Mutations in a nanobody modelled against a cupin protein

The starting design is a 117-residue nanobody (VHH) docked against a cupin domain-containing protein from Pseudomonadota. Structures and effects on binding alike are a prediction model's estimates, presumably reasonable but never measured. Numbering runs sequentially along each chain, not by an antibody scheme.

Target: MQVVKLSYPAPPDRLETLISLTKSSNLRHELGTAFLQKGTRMPDDGKSTHSRHEVSVILEGKLSTTAGGITTILEAGDIVSIPAGEPQFSLVLEDTRLIYVFFDD

Starting nanobody: QVQLQESGGGLVQPGGSLRLSCAASGFTIRNLPLRWYRQAPGEEREFVAFITIGSGRTNYADSVKGRFTISRDNGKNTLYLQMNSLKPEDTAVYFCVAEGLGYSESWGQGTQVTVSS

Structure prediction before any mutation:
């Protein structure tokens, strides 16, 4: 059993990995946190794609996320699921704290 | 263009050491978790080591724990793998990988490590 206390990165760092379970190239699971300051764009230019499925839980703040051609405002209490390979970008509207999980499906 | 370039591979005797480097260009590694993978001929790629963002936590495959050390230098935009007490079983092509929240997966072309008498 592993217990990790929830924590967030300090700026200028944006991300912190809390739990990582990796057994092979096809079994990579990680849970981390983000603290994203208002005005941040992720990525800085263009769009990003991830090789793993993303599930993110917004704990505080607000951001605009565009994925698969659909733009959604995400707020505290929202949970978002983004398939592997789906291009995305986000604009951070208020200082935002979230938990993210990457996993292979 | 986003690129990762591995170097430092070569031929080494059992019990020897090598230090692999992975230089990034076209993006900064500062906000990215980084990984090393390896692939022996006829095998699937296998996880070797992971380092969190910054100089944070590390994780290793059981087969390399205590022998390999992953590290990064954000100022030089470079990831490292120090490999000690090398065994013939460590013979593989070694790849560095960057992928993180808001950053697309990028793989290096690999560097060959051969451990042989």
């Amino acid at each position: 059993m592993q217990v990790v206390k929830l924590s967030y990165p300090a700026p200028p760092d944006r991300l912190e990995t809390l739990i990582s379970l990796t057994k092979s190239s096809n079994l990579r699971h990680e849970l981390g946190t983000a603290f994203l300051q208002k005005g941040t764009r992720m990525p800085d230019d263009g769009k990003s794609t991830h090789s793993r499925h993303e599930v993110s839980v917004i704990l505080e703040g607000k951001l605009s996320t565009t994925a698969g051609g659909i733009t959604t405002i995400l707020e505290a209490g929202d949970i978002v699921s983004i398939p592997a390979g789906e291009p995305q970008f986000s604009l951070v509207l208020e200082d935002t704290r979230l938990i993210y999980v990457f996993f292979d499906d | 263009q986003v690129q990762l370039q591995e170097s430092g591979g070569g031929l080494v005797q059992p019990g020897g050491s090598l230090r692999l480097s992975c230089a990034a260009s076209g993006f900064t590694i500062r906000n990215l978790p980084l990984r090393w993978y390896r692939q022996a001929p006829g095998e699937e790629r296998e996880f070797v080591a992971f380092i969190t963002i910054g100089s944070g936590r590390t994780n290793y495959a059981d087969s390399v724990k205590g022998r390999f050390t992953i590290s990064r230098d954000n100022g030089k935009n470079t990831l490292y793998l120090q490999m000690n007490s090398l065994k013939p079983e460590d013979t593989a092509v070694y790849f560095c990988v960057a992928e993180g929240l808001g950053y697309s997966e990028s793989w290096g072309q690999g560097t060959q490590v051969t451990v042989s008498s």

In CDR3, L101 lies against target L15, Y100 and F102, while E99 forms salt bridges with target R28 and R52, and E105 with target R28. CDR2 follows the target's L15–S20 stretch, and framework residues Y37, R45 and F47 meet its T22–S25 loop. In CDR1, R35 pairs with target E30. Each candidate is built from and compared with the reference, the best design so far. Mutations are always in the nanobody.

(1) I53->K, N59->D and Y103->I are together predicted to be neutral. In CDR2, K53 trades packing against target L15 for a salt bridge with target E16; D59 and I103 only graze the target. Elsewhere, E99 loses its salt bridge with target R28 and hydrogen bonds are rearranged, so gains and losses may cancel. The starting design remains the reference.

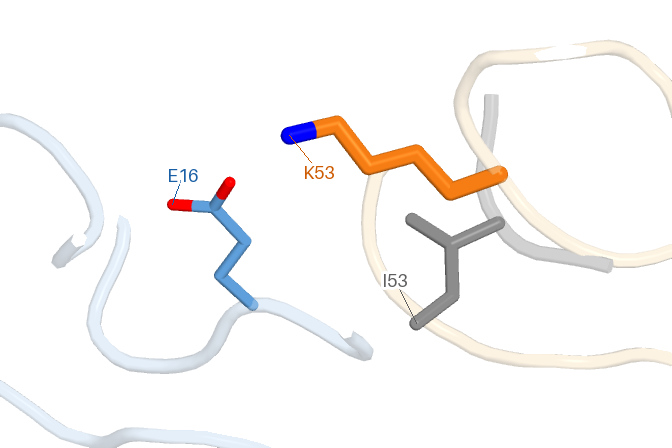
I53->K beside target E16, with the old binder laid onto the new pose, the old side chain gray, the new one orange and target residues blue. Each close-up shows one of several predicted models, with close polar atoms joined by dashes; the text follows the consensus of the predictions, so the two can differ.

(2) With I53->A, R57->I and L101->W, predicted affinity is higher. W101 keeps the leucine's contacts, adds target L36, M42 and L98, and hydrogen-bonds to target E54 and S56. A large indole with a polar NH plausibly suits this hydrophobic pocket with its polar patch. Y103 also comes to rest on target L15 and M42. A53 and I57 give up contacts with target L15 and L18, respectively, making tryptophan the likeliest contributor, though it is not isolated here. All three mutations enter the reference.

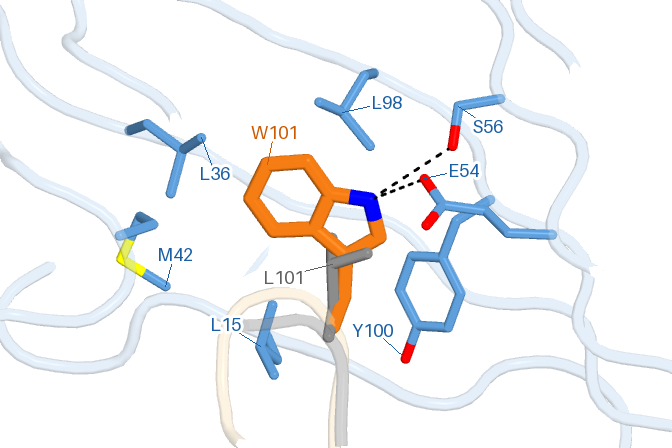
L101->W among target L15, L36, M42, E54, S56, L98 and Y100.

(3) R30->M with P33->N, both in CDR1, is predicted to be harmless but no improvement. Position 30 exchanges a salt bridge with target D13 for packing on target P12, while N33 hydrogen-bonds to target T17 and E30, which proline only brushed. The changes may offset each other, and neither is kept.

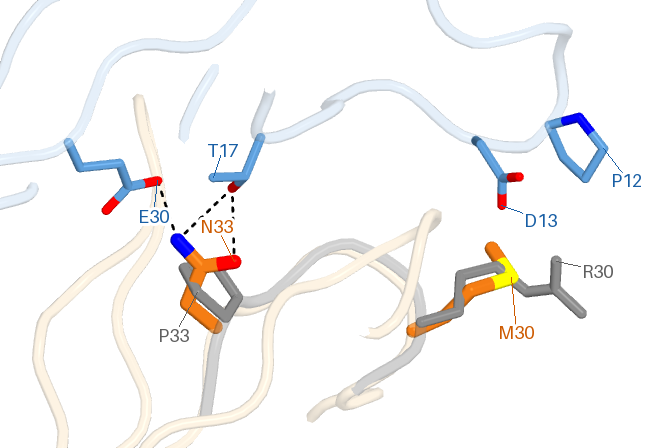
R30->M and P33->N with target P12, D13, T17 and E30.

(4) The combination I57->V, E99->L and Y103->Q is disfavored by the calculation. Leucine cannot reproduce the salt bridge from E99 to target R52 or its hydrogen bond to target H50. Q103 loses the tyrosine's hydrogen bond to target R14 and its packing on target L15 and M42, and the pose shifts. Position 57 has no steady contact either way, so the CDR3 losses are the probable cause. The reference stands.

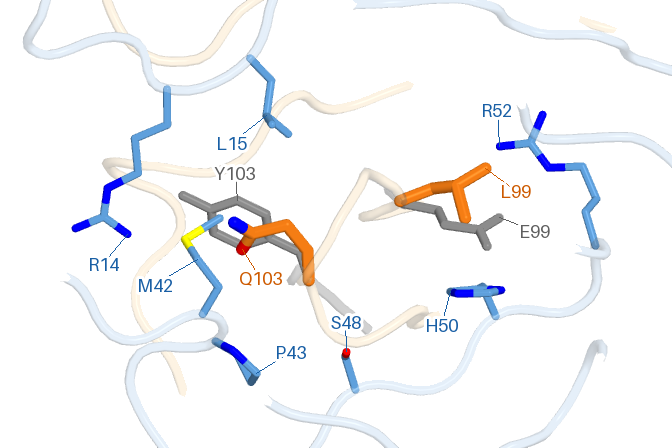
E99->L and Y103->Q with target R14, L15, M42, H50 and R52.

(5) R30->T, G100->Y and G102->V give a far poorer predicted binder, which the model cannot place reliably. R30 had paired with target D13. The two glycines flank W101 and make only faint contacts, including one each with target H50. Side chains here might crowd the pocket entrance or prevent a backbone conformation that glycine allows. The candidate is discarded.

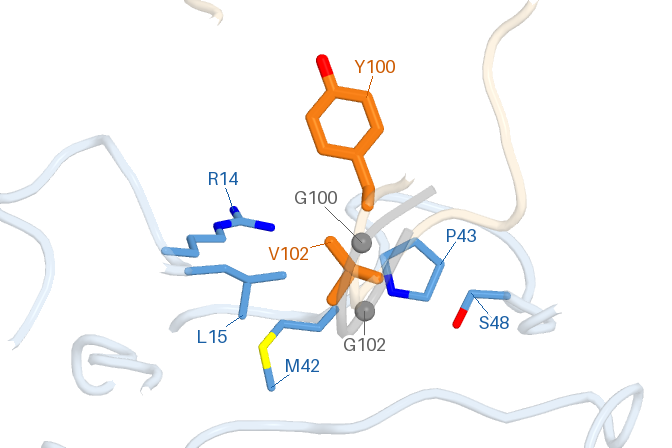
G100->Y and G102->V near target R14, L15, M42, P43 and S48.

(6) A53->R with W101->F is predicted to be strongly deleterious, and no dependable pose emerges. Phenylalanine is smaller than tryptophan and lacks the NH for hydrogen bonding to target E54 and S56. Arginine adds bulk where alanine sat lightly beside target L15, E16 and T17. This pair alone cannot apportion the loss, and both are dropped.

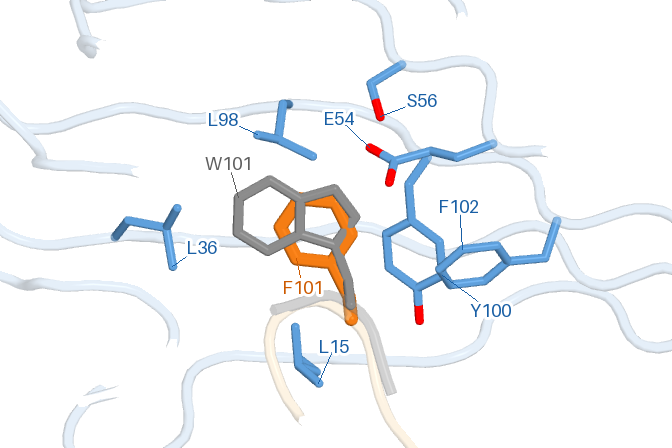
W101->F with target L15, L36, E54, S56, L98, Y100 and F102.

(7) For G100->N with S104->A, predicted affinity is much lower and the docking is uncertain. Alanine removes the hydroxyl with which S104 bonded to the backbone of target K47 and T49, and asparagine again puts a side chain next to W101. Either could unsettle CDR3; the reference is unchanged.

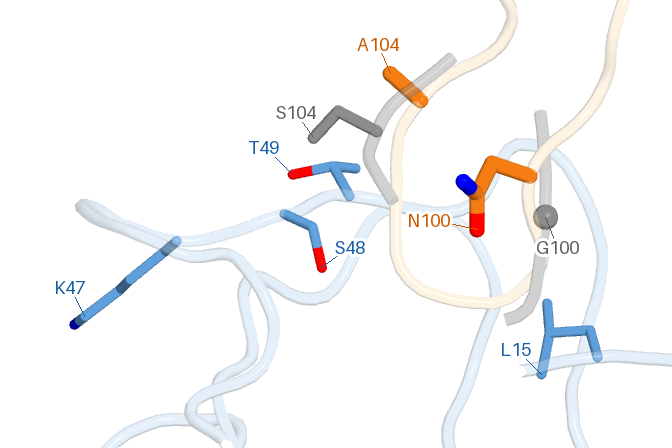
G100->N and S104->A near target L15, K47, S48 and T49.

(8) N31->S with F50->W is neither favored nor disfavored by the calculation. S31 gives up the asparagine's hydrogen bond to the target R14 backbone and its packing on target R14 and L15. In CDR2, the larger W50 covers target T17 as well as S20, perhaps compensating. Neither is carried forward.

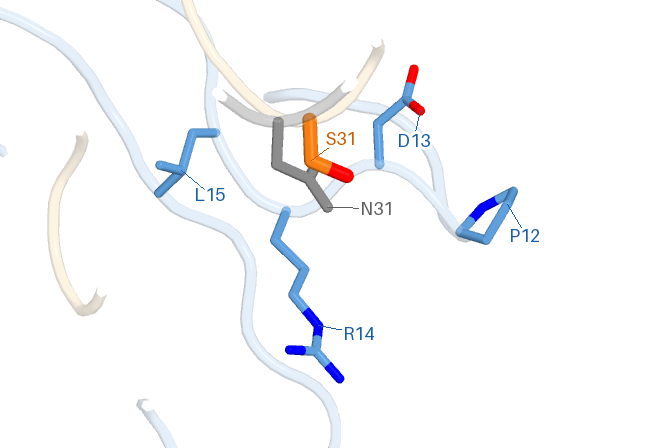
N31->S beside target P12, D13, R14 and L15.

(9) W101->F alone is predicted to be harmful. The ring stays in the pocket, touching target L15, A34, E54, L98 and Y100, but loses both hydrogen bonds and the packing on target L36, M42 and F102. This suggests that the indole's size, its NH or both matter. The loss is smaller than in candidate 6, implying that A53->R contributed there. W101 is retained.

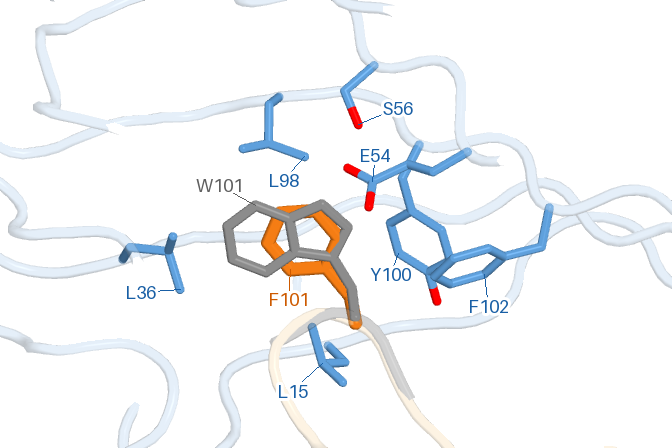
The single mutation W101->F with target L15, L36, E54, S56, L98, Y100 and F102.

(10) G100->R with G102->N is heavily disfavored by the calculation, which finds no convincing placement. G100 lay near target L15, H50 and F102, and G102 near target M42, P43, S48 and H50. Polar replacements fail as the hydrophobic ones did in candidate 5, pointing to space or backbone shape rather than polarity. Both glycines stay.

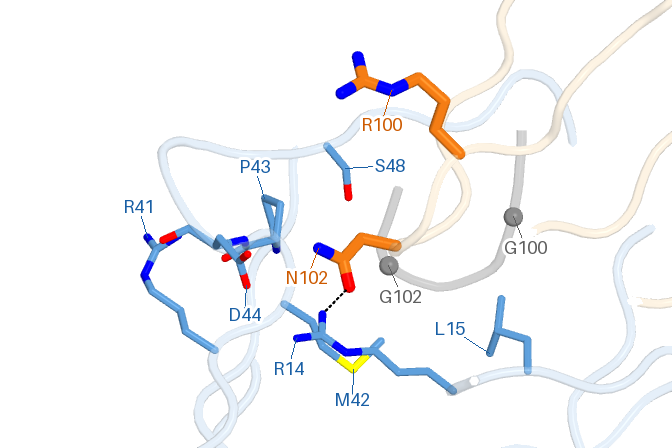
G100->R and G102->N near target R14, L15, M42, P43 and S48.

(11) E105->Y yields a poorer predicted binder. The glutamate's hydrogen bond to target S51 disappears, and the tyrosine only skims target P43 and D44 in a shifted pose. E99 gains hydrogen bonds to target S51 but loses its salt bridge with target R52, and Y103 leaves target M42. E105, which appears to help position CDR3, is kept.

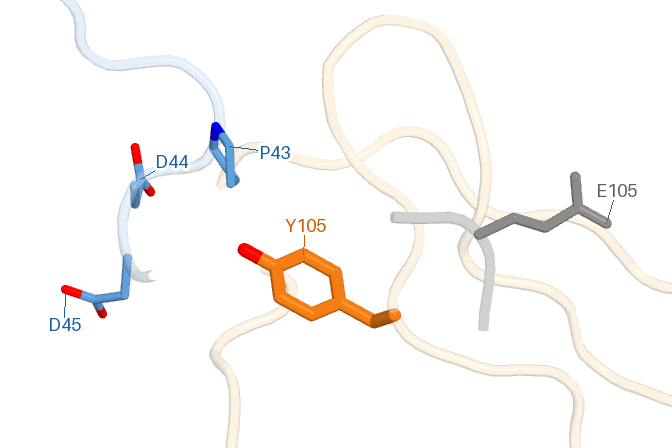
E105->Y near target P43, D44 and D45, with the old binder laid onto the new pose.

(12) Y103->E with S104->D is predicted to be very harmful, leaving the pose unresolved. Glutamate replaces a ring that rested on hydrophobic target L15 and M42. Aspartate, unlike serine, cannot normally donate hydrogen bonds to backbone carbonyls such as those of target K47 and T49. Either mismatch could be responsible, and both mutations are rejected.

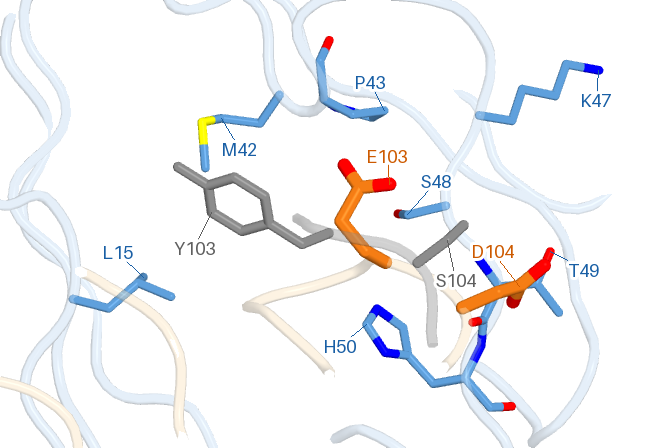
Y103->E and S104->D laid onto the earlier design's pose, with target L15, M42, K47 and T49.

(13) F50->E is predicted to be beneficial. Phenylalanine merely packed against target S20, whereas glutamate hydrogen-bonds to target S20 and T22. Nearby, A53 gains packing on target L15 and a backbone hydrogen bond to target T17. This hydroxyl-bearing surface seems to suit an acceptor better than an aromatic ring, consistent with the lack of gain in candidate 8. E50 joins the reference.

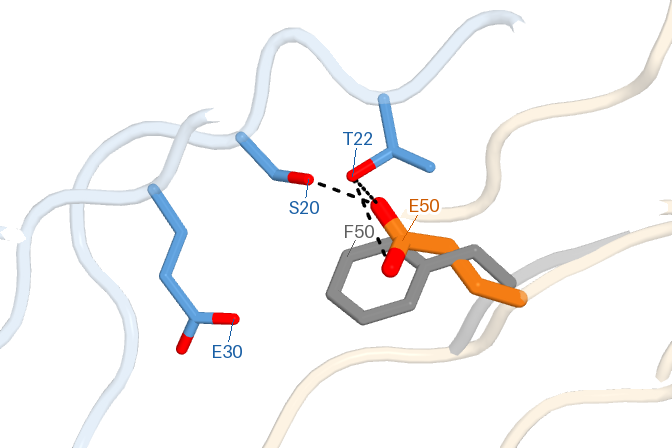
F50->E with target S20, T22 and E30.

(14) The pair T28->S and S104->G is favored by the calculation. Position 28, in CDR1, has no steady contact before or after. G104 gives up the serine's hydrogen bond to the target K47 backbone, while E105 gains one to the target S51 backbone. E50 loses its bond to target T22, and F47 and S55 each lose one too. These contacts do not explain the gain, although glycine may let CDR3 settle more comfortably. Both mutations are carried forward.

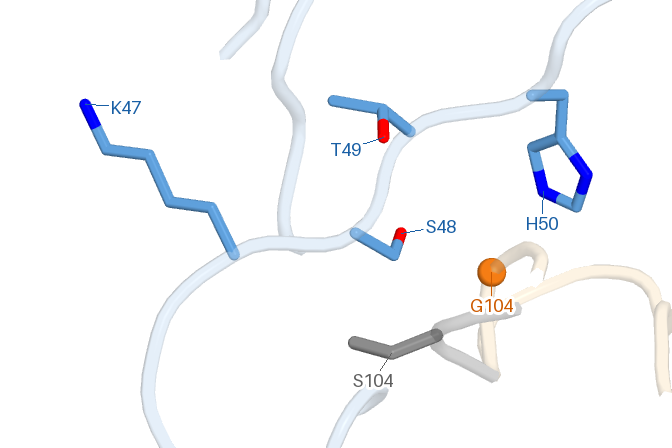
S104->G beside target K47, S48, T49 and H50.

(15) S55->D leaves predicted affinity about the same. This CDR2 serine only brushed target T17, and aspartate makes no lasting contact, though A53 gains packing on target E16. The position appears peripheral, and the reference keeps serine.

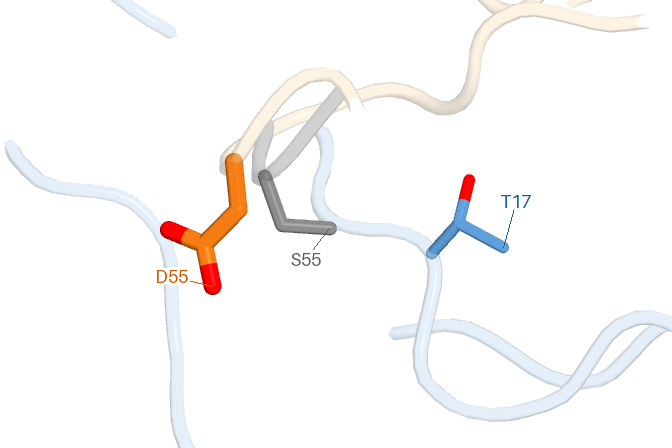
S55->D near target T17.

(16) E99->D, G100->S and G104->I are together predicted to be severely deleterious, with no trustworthy pose. The shorter aspartate may not reach target H50 and R52 as E99 does, and side chains now occupy two glycine positions close to target H50. The effects cannot be separated, and none of these mutations is adopted.

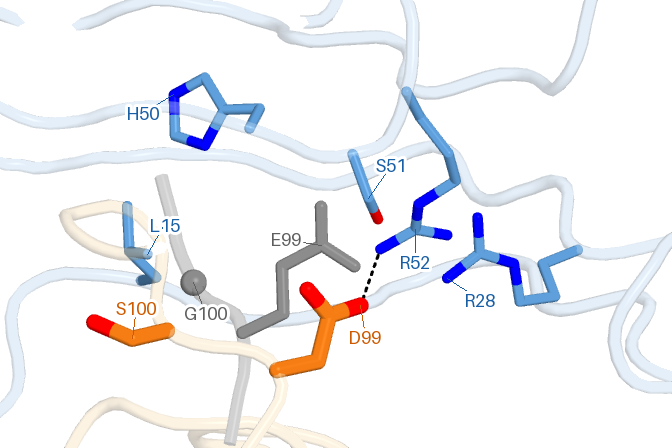
E99->D and G100->S with target L15, R28, H50, S51 and R52.

The best design is candidate 14, carrying T28->S, F50->E, I53->A, R57->I, L101->W and S104->G. Its predicted affinity is much higher than that of the starting design, and its interface is modelled with moderate confidence.

Final nanobody: QVQLQESGGGLVQPGGSLRLSCAASGFSIRNLPLRWYRQAPGEEREFVAEITAGSGITNYADSVKGRFTISRDNGKNTLYLQMNSLKPEDTAVYFCVAEGWGYGESWGQGTQVTVSS

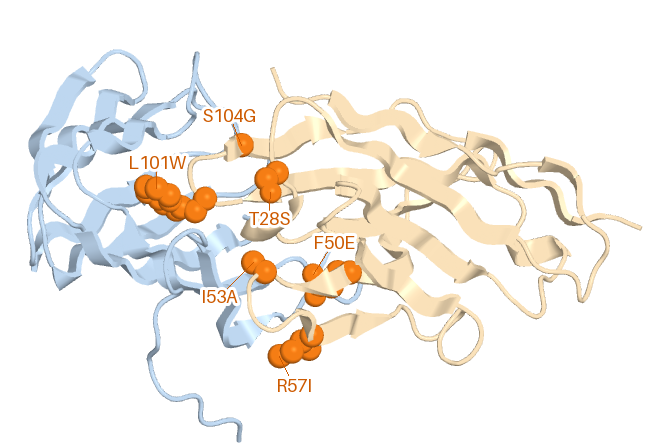
The final complex, with the target pale blue, the binder pale orange and side chains that differ from the start as orange spheres.

Against this target, the predictions favor tryptophan at binder position 101, filling the pocket of target L15, L36, M42, L98, Y100 and F102 and hydrogen-bonding to target E54 and S56. They favor glycines on either side: every candidate altering G100 or G102 loses its pose, although neither is mutated alone. Y103 covers target L15 and M42, while E99 and E105 engage the target's polar H50–R52 segment. Along CDR2, glutamate at 50 suits target S20, and alanine at 53 lies close to the target strand. The pairing of R35 with target E30 and the framework contacts persist but are untested. The predictions argue against a smaller ring at 101, replacing the CDR3 glutamates with hydrophobic or aromatic residues and, more tentatively, arginine at 53 or acidic residues at 103 and 104.